The target is a stress-response A/B barrel domain-containing protein from Tetrasphaera japonica.

Target sequence: MPDPGGHEPKPTRSLTHSTADGRKDTIMAIQQVTLSWLKEPDNEDHIRRLTEAAEKLKEIPGVCEVSIHPCARLGRPSQDETFHSALVVRFESAEAARAYGPHPLHVRAAELSQELTTQVRSYSYEL

Starting nanobody, numbered sequentially along the chain: QVQLVESGGGLVQAGGSLRLSCAASGSTPSGDFWGWYRQAPGKERELVAAIPEDDDTGYADSVKGRFTISRDNAKNTVYLQMNSLKPEDTAVYYCNFFDQDNIGGSEEFKFYWGKGTPVTVSS

The predicted pose of the binder on its target:
Amino acid sequence: MPDPGGHEPKPTRSLTHSTADGRKDTIMAIQQVTLSWLKEPDNEDHIRRLTEAAEKLKEIPGVCEVSIHPCARLGRPSQDETFHSALVVRFESAEAARAYGPHPLHVRAAELSQELTTQVRSYSYEL
Amino acid sequence: QVQLVESGGGLVQAGGSLRLSCAASGSTPSGDFWGWYRQAPGKERELVAAIPEDDDTGYADSVKGRFTISRDNAKNTVYLQMNSLKPEDTAVYYCNFFDQDNIGGSEEFKFYWGKGTPVTVSS
């Protein structure tokens, strides 16, 4: 289980793969973080609609975990604290991450994000 | 800006075929996928077929084996060949192009939708 510098609660569905042998057929879980800048950051209805759309992403095959969080404003000069929220999605595999894009639940969430945000930045990495 | 124009819909008898086209105007950047979606009256829009940049095509179970998505990059066009049509295929068909644009170190999700082309399959 990776132990990043920030600590999150242990996930309820673990797809942690730690292997010191083989490397060939190892399934690599993928984590995606999407940072969003909201058009109206204090609009509670916008935040609720985005949260509801994010929760539905759990229904997409191969999605193991979904959470959405506000920016932690810790006052650290080296950190970009200009974003408003972070969506975190964990996929069981790269294949699941690729199938996620066109899935209607993801498309609906992306449409809503396009309506309610001024900018997003998205990062995917191996676990 | 990208604009998408669907064509090729119409009225067809069950068992027949149609080929839908969706042409993009303007230059098409490297995108993540093209997709065909459909929406019947009173139902939610559903994915029919998708073709990502690496050609790992996907289909809804209800159309697998009957429909084929393809593209012609020289024409900025995606196609949906629909064979063995059934009355339950009746819907408005929409094409979609997903383009993730990385401007100045940021990414912007862009979805481009066509206006839709109606397909009616009579029994």
């Amino acid at each position: 289980m990776p132990d990043p510098g920030g600590h999150e609660p242990k996930p309820t569905r673990s797809l942690t793969h730690s292997t010191a042998d083989g490397r060939k057929d190892t399934i690599m879980a993928i984590q995606q973080v999407t940072l969003s800048w909201l058009k109206e950051p204090d609009n509670e209805d916008h935040i609720r609609r985005l949260t509801e759309a994010a929760e539905k992403l759990k229904e997409i095959p191969g999605v193991c975990e979904v959470s959405i969080h506000p920016c932690a404003r810790l006052g650290r000069p080296s950190q970009d604290e200009t974003f408003h929220s972070a969506l975190v999605v964990r996929f069981e595999s790269a294949e699941a991450a690729r199938a996620y894009g066109p899935h209607p639940l993801h498309v609906r969430a992306a449409e809503l994000s396009q309506e309610l945000t001024t900018q997003v930045r998205s990062y995917s990495y191996e676990l | 800006q990208v604009q998408l124009v669907e064509s090729g819909g119409g009225l067809v008898q069950a068992g027949g075929s149609l080929r839908l086209s969706c042409a993009a105007s303007g230059s098409t950047p490297s995108g993540d996928f093209w997709g065909w979606y459909r929406q019947a009256p009173g139902k939610e829009r559903e994915l029919v077929a998708a073709i990502p940049e690496d050609d790992d095509t996907g289909y809804a179970d209800s159309v697998k084996g009957r429909f084929t998505i393809s593209r012609d990059n020289a024409k900025n066009t995606v196609y949906l060949q629909m064979n063995s049509l059934k009355p339950e295929d009746t819907a408005v068909y929409y094409c979609n192009f997903f383009d993730q644009d990385n401007i100045g170190g940021s990414e912007e999700f862009k979805f481009y939708w066509g206006k839709g082309t109606p397909v009616t399959v009579s029994s």

All structures and outcomes here are computed predictions rather than measurements, and real binding may differ.

## Design 1

What do E107Q and F109V, in the binder's CDR3 loop, accomplish?

The design ranks about the same as the start, which is retained. Q107 keeps a backbone-to-backbone hydrogen bond with target V120 but loses contact with target R121 and S122. V109 still rests on target V120, now joined by binder Q100, and also reaches target Q114. Gains and losses may cancel.

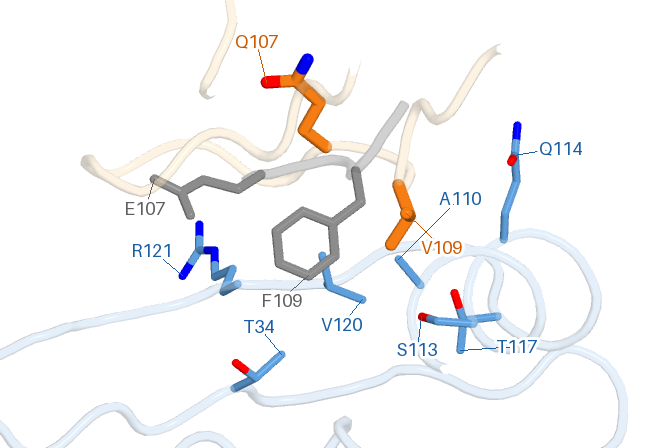
F109V and E107Q near target Q114, V120 and R121, with old side chains gray, new ones orange and target residues blue. In every panel, a dashed line is a polar contact in that particular model; only those that persist from model to model count as bonds in the text.

## Design 2

How does D56S in CDR2 fare with F111V in CDR3?

It ranks better, and both substitutions carry forward. D56 had no stable contact, whereas S56 grazes target R98. The smaller V111 trades packing against target V107 for target E111, keeping target A110 and a backbone hydrogen bond to target Q114. Valine may fit this helix more comfortably, though neither substitution is tested alone. The gain comes despite two hydrogen bonds lost elsewhere in CDR3.

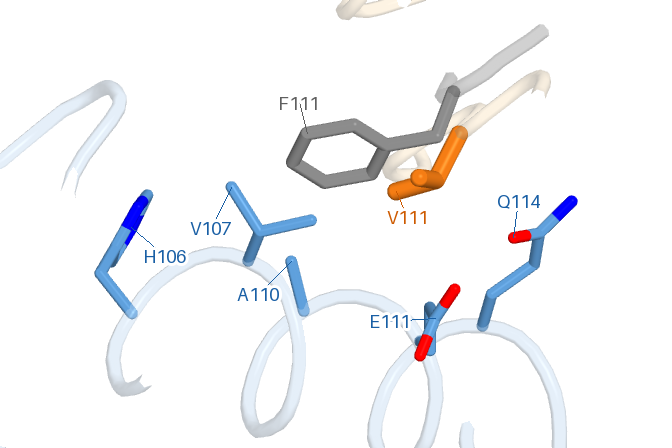
F111V beside target V107, A110, E111 and Q114.

## Design 3

What happens with F33N in CDR1 and A50K in CDR2?

The result ranks far worse and is discarded. Binder F33 lay against target G101 and P102, and binder A50 against the same proline. The new complex cannot be modelled reliably. That compact, largely nonpolar patch probably suits an amide and a long, charged side chain poorly.

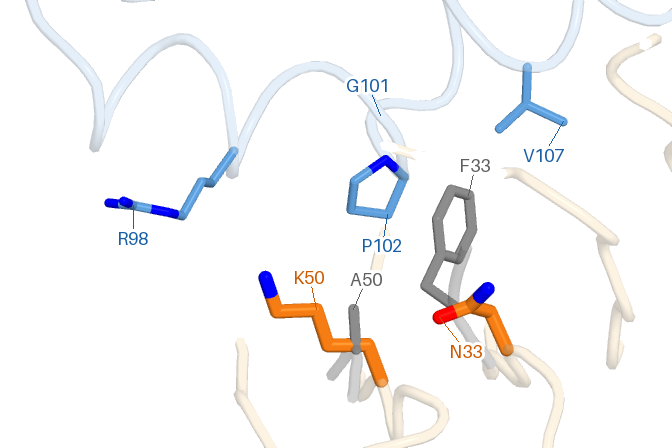
F33N and A50K near target G101 and P102.

## Design 4

And if F33Y is paired with S56F?

This ranks worse, so neither is kept. Y33 preserves the packing on target G101 and P102. F56 presses against target R98 and A99, where serine only brushed the arginine, and the binder shifts position. Accommodating the added bulk may cause that shift.

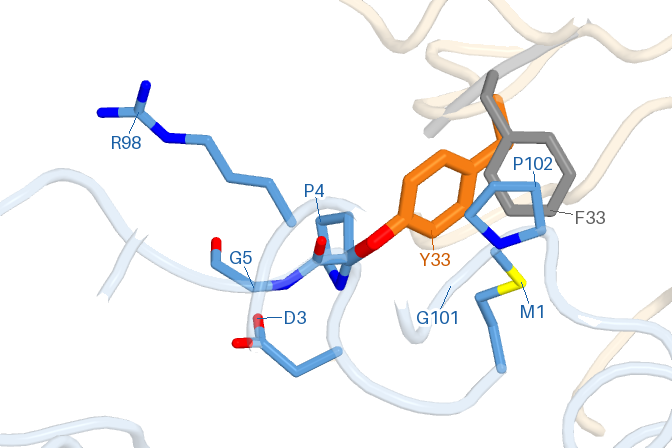
F33Y with target R98, G101 and P102.

## Design 5

What if F33Y comes with V111A instead?

The pair ranks far worse and is dropped. With no dependable placement of the binder, the new contacts are unknown. Alanine may be too small to replace valine against target A110 and E111, but the tyrosine's added hydroxyl could also contribute.

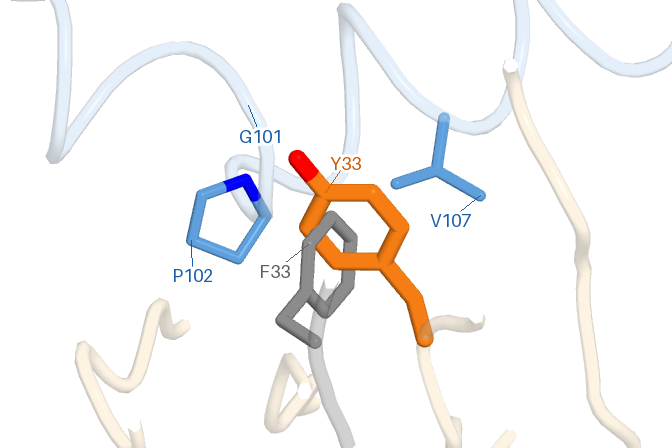
F33Y near target G101, P102 and V107.

## Design 6

How does CDR3 respond to N96Y, F98L, S106R and F109L together?

The design ranks far worse, has no trustworthy predicted arrangement, and is set aside. Binder N96 and S106 made only marginal contact, but F98 covered target H106 and A110, while F109 spanned target A110, S113 and V120. Losing both rings plausibly strips away central hydrophobic packing, although the larger Y96 might also crowd the helix.

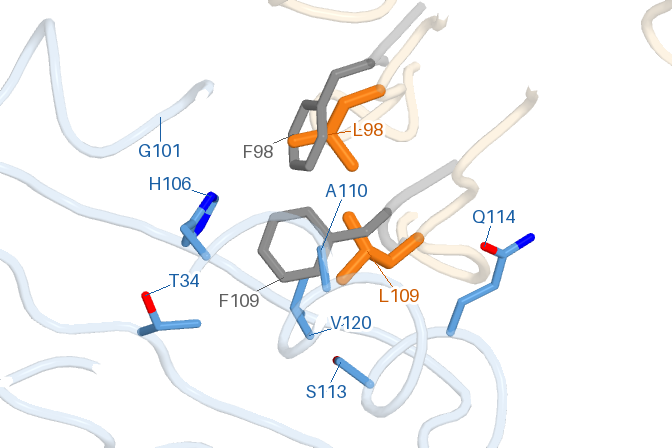
F109L and F98L among target H106, A110, S113 and V120.

## Design 7

What comes of shortening two CDR3 side chains through E107S and E108D?

The ranking is essentially unchanged, and Design 2 remains the best design so far. S107 gives up packing on target V120 and R121 yet holds the backbone hydrogen bond to V120, which needs no particular side chain. D108, like the glutamate, only skims target T118 and V120.

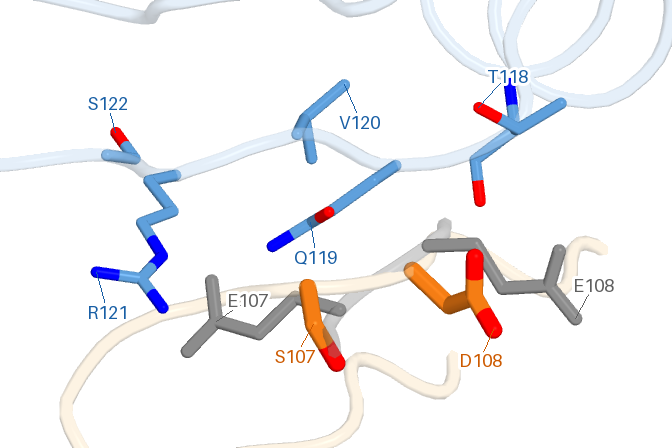
E107S and E108D along target T118 to S122.

## Design 8

Where do S56Y in CDR2 and S106K in CDR3 leave the binder?

It ranks worse, and both are dropped. Light touches become fuller packing, Y56 on target R98 and K106 on target Q119, so the contacts do not explain the decline. Together with Design 4, it suggests that position 56 accommodates aromatic rings poorly.

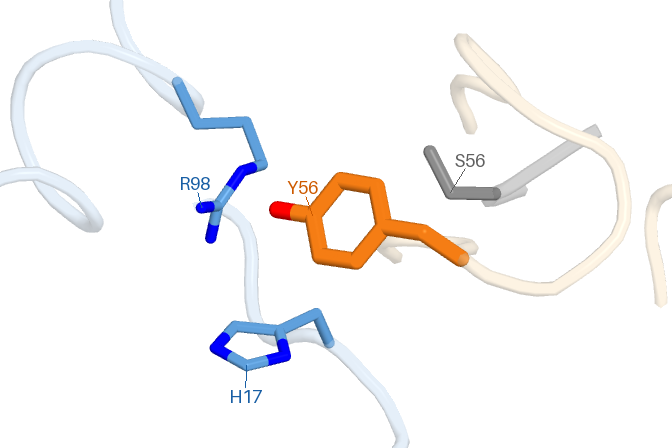
S56Y near target H17 and R98.

## Design 9

What is the effect of F98I and G105N in CDR3?

They rank worse and are not adopted. I98 meets target V107 instead of H106 and A110, and N105 loses the glycine's backbone hydrogen bond to target R121. Branched isoleucine may cover the helix less well, or the loop may need glycine's flexibility.

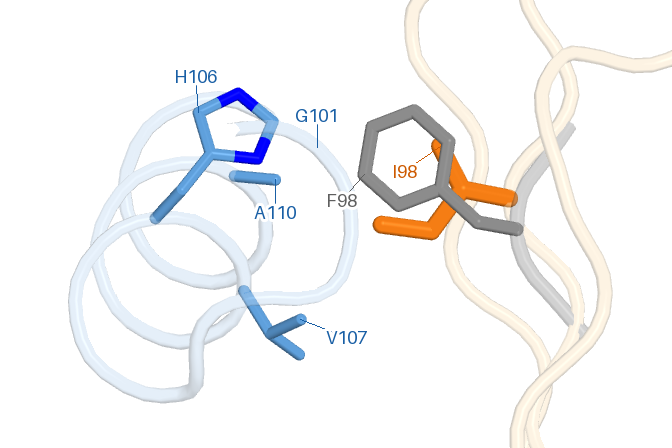
F98I beside target H106, V107 and A110.

## Design 10

How do P52F in CDR2 and E107H in CDR3 perform?

The combination ranks better and becomes the best design so far. Proline made no lasting contact, but F52 lies against target R98 and P102, both good partners for an aromatic face. H107 keeps the backbone pairing with target V120 and the packing on target R121, and adds a hydrogen bond to that arginine. Either substitution could account for the gain.

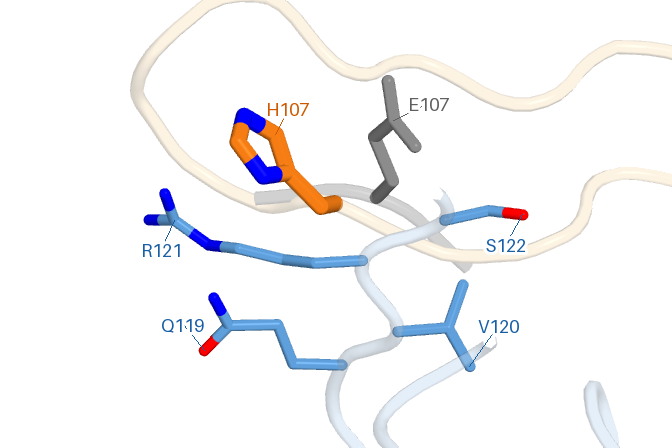
E107H beside target V120 and R121.

## Design 11

What follows from G58L in CDR2 and E108I in CDR3?

This design ranks better, and both carry forward. L58 reaches target A99, where glycine had no side chain to offer. I108 turns a glancing contact into packing on target T118, whose methyl group can suit a nonpolar neighbor. Extra buried hydrophobic surface is a likely reason.

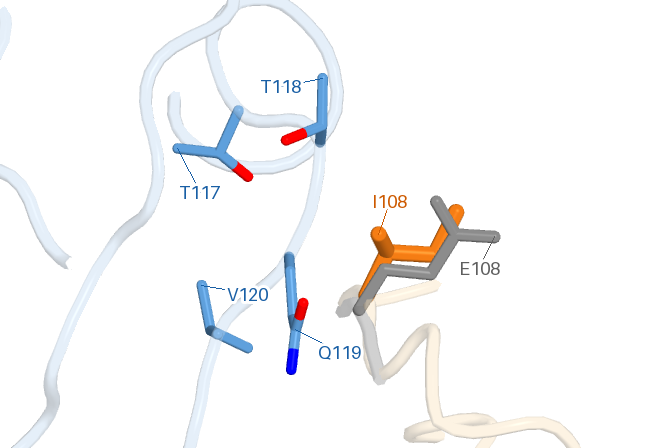
E108I near target T117, T118 and V120.

## Design 12

What about F52L and S56N in CDR2, with F98D and S106T in CDR3?

The set ranks far worse and is rejected. L52 retains the ring's partners, and T106 engages target Q119 and R121. However, N56 loses the hydrogen bond that serine now makes to target R98, and D98 lets go of target H106 and A110. Binder H107 and I108 also lose target R121 and T118, respectively. Replacing a hydrophobic ring with a charge at binder position 98 is a plausible cause, though not an isolated one.

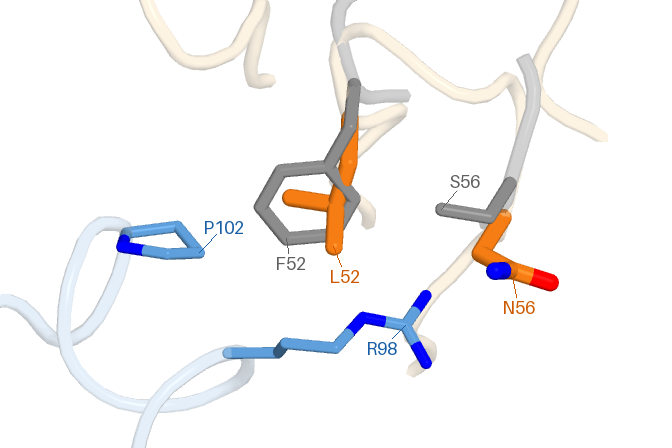
F52L and S56N near target R98 and P102.

## Design 13

What changes with two CDR3 arginines, S106R and K110R?

The design ranks level with Design 11, which stays in place. Before and after, binder position 106 only brushes target T118 and Q119, and position 110 target Q114. Both side chains probably remain largely in solvent.

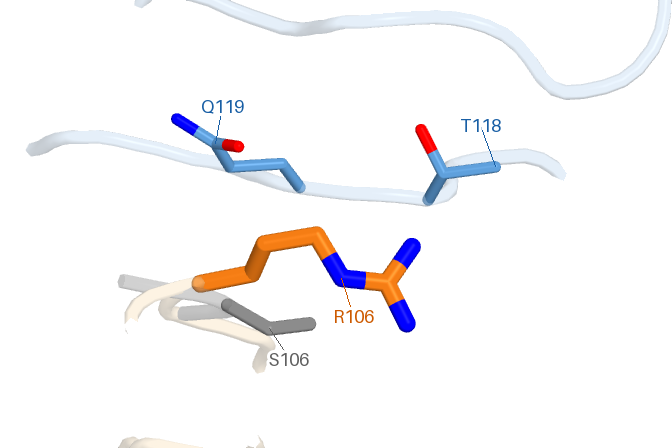
S106R beside target T118 and Q119.

## Design 14

How do F98M, S106T, I108G and K110Y, all in CDR3, compare?

They rank about even with the best design so far and are not retained. M98 holds target A110 and exchanges target H106 for V107, suggesting that flexible, nonpolar methionine can stand in for the ring. T106 gains packing on target Q119, G108 loses it on target T118, and Y110 remains peripheral.

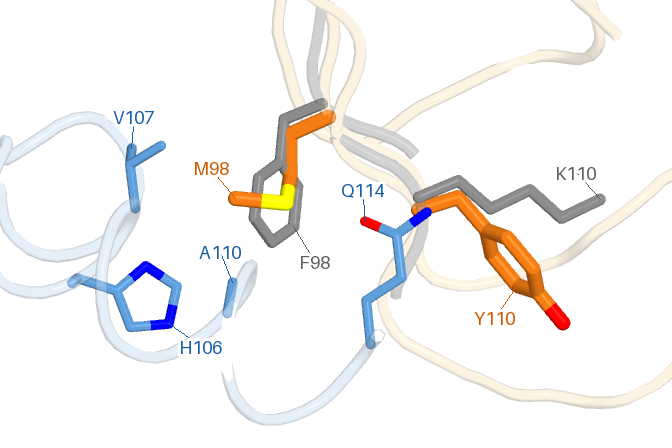
F98M and K110Y with target H106, V107, A110 and Q114.

## Design 15

What results from F52D in CDR2 and V111H in CDR3?

The binder ranks far worse, and neither is kept. D52 loses target P102 and scarcely meets target R98 despite their opposite charges, while binder D54 and S56 lose their salt bridge and hydrogen bond to that arginine. H111 contacts target V107 in place of A110, E111 and Q114. New framework contacts, including a salt bridge from binder R45 to target E111, apparently cannot compensate.

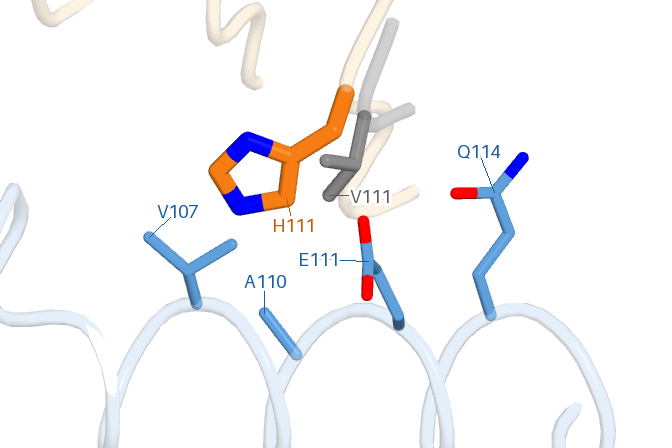
V111H among target V107, A110, E111 and Q114.

## Design 16

How does E53S in CDR2 fare alongside Q100I, S106R and I108Q in CDR3?

It ranks better, and all four are kept. Q108 replaces packing on target T118 with hydrogen bonds to target T117, including its backbone, a natural role for an amide. R106 now rests on target Q119, while S53 stays out of contact and I100, like the glutamine before it, only grazes the target. The new hydrogen bonds may help, but no substitution can be credited alone.

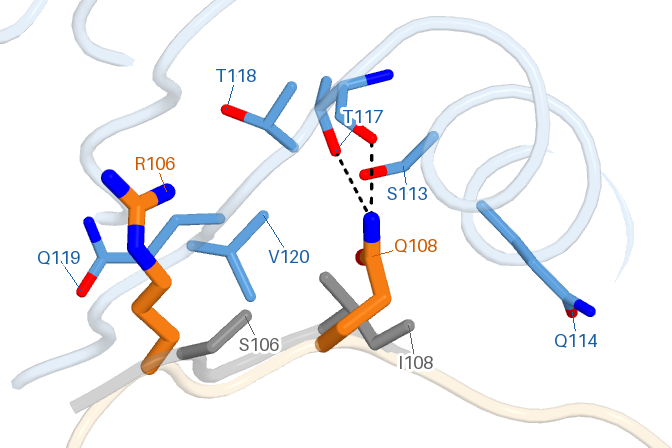
I108Q and S106R near target T117, T118 and Q119.

## What the target wants

Design 16 is the best overall, ranking far better than the start, with a confidently predicted interface. It carries P52F, E53S, D56S, G58L, Q100I, S106R, E107H, E108Q and F111V.

Final sequence: QVQLVESGGGLVQAGGSLRLSCAASGSTPSGDFWGWYRQAPGKERELVAAIFSDDSTLYADSVKGRFTISRDNAKNTVYLQMNSLKPEDTAVYYCNFFDIDNIGGRHQFKVYWGKGTPVTVSS

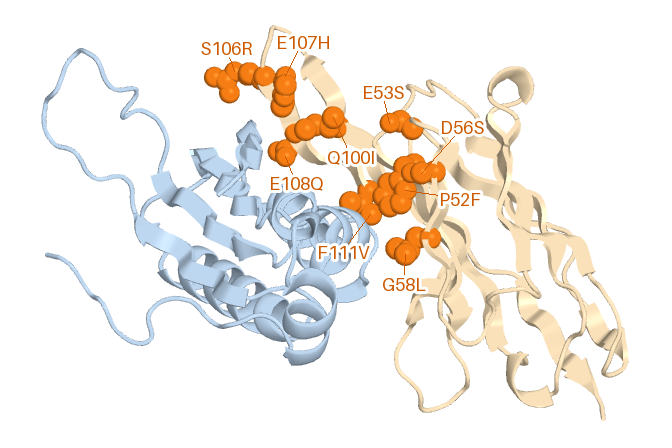
The final complex, with the target pale blue, the binder pale orange and side chains that differ from the start as orange spheres.

The predictions favor a largely nonpolar cradle around target P102, built from binder F33, Y37, L47, A50 and F52, with Y37 also hydrogen bonding to the proline's backbone. Nearby, they favor a small polar S56 at target R98 and a hydrophobic L58 at target A99.

Along the target helix from H106 to Q114, the preferred binder residues are hydrophobic: phenylalanine or perhaps methionine at 98, F109, a medium-sized V111, and W113. At the target strand, binder position 107 pairs with V120 through its backbone and tolerates several side chains, while position 108 can offer packing or an amide's hydrogen bonds.

Although the substitutions were always tested in combination, the predictions argue against aromatics at binder position 56, aspartate at 52 or 98, alanine or histidine at 111, and replacing F33, A50 or G105. They also disfavor trading the rings at 98 and 109 together for leucines.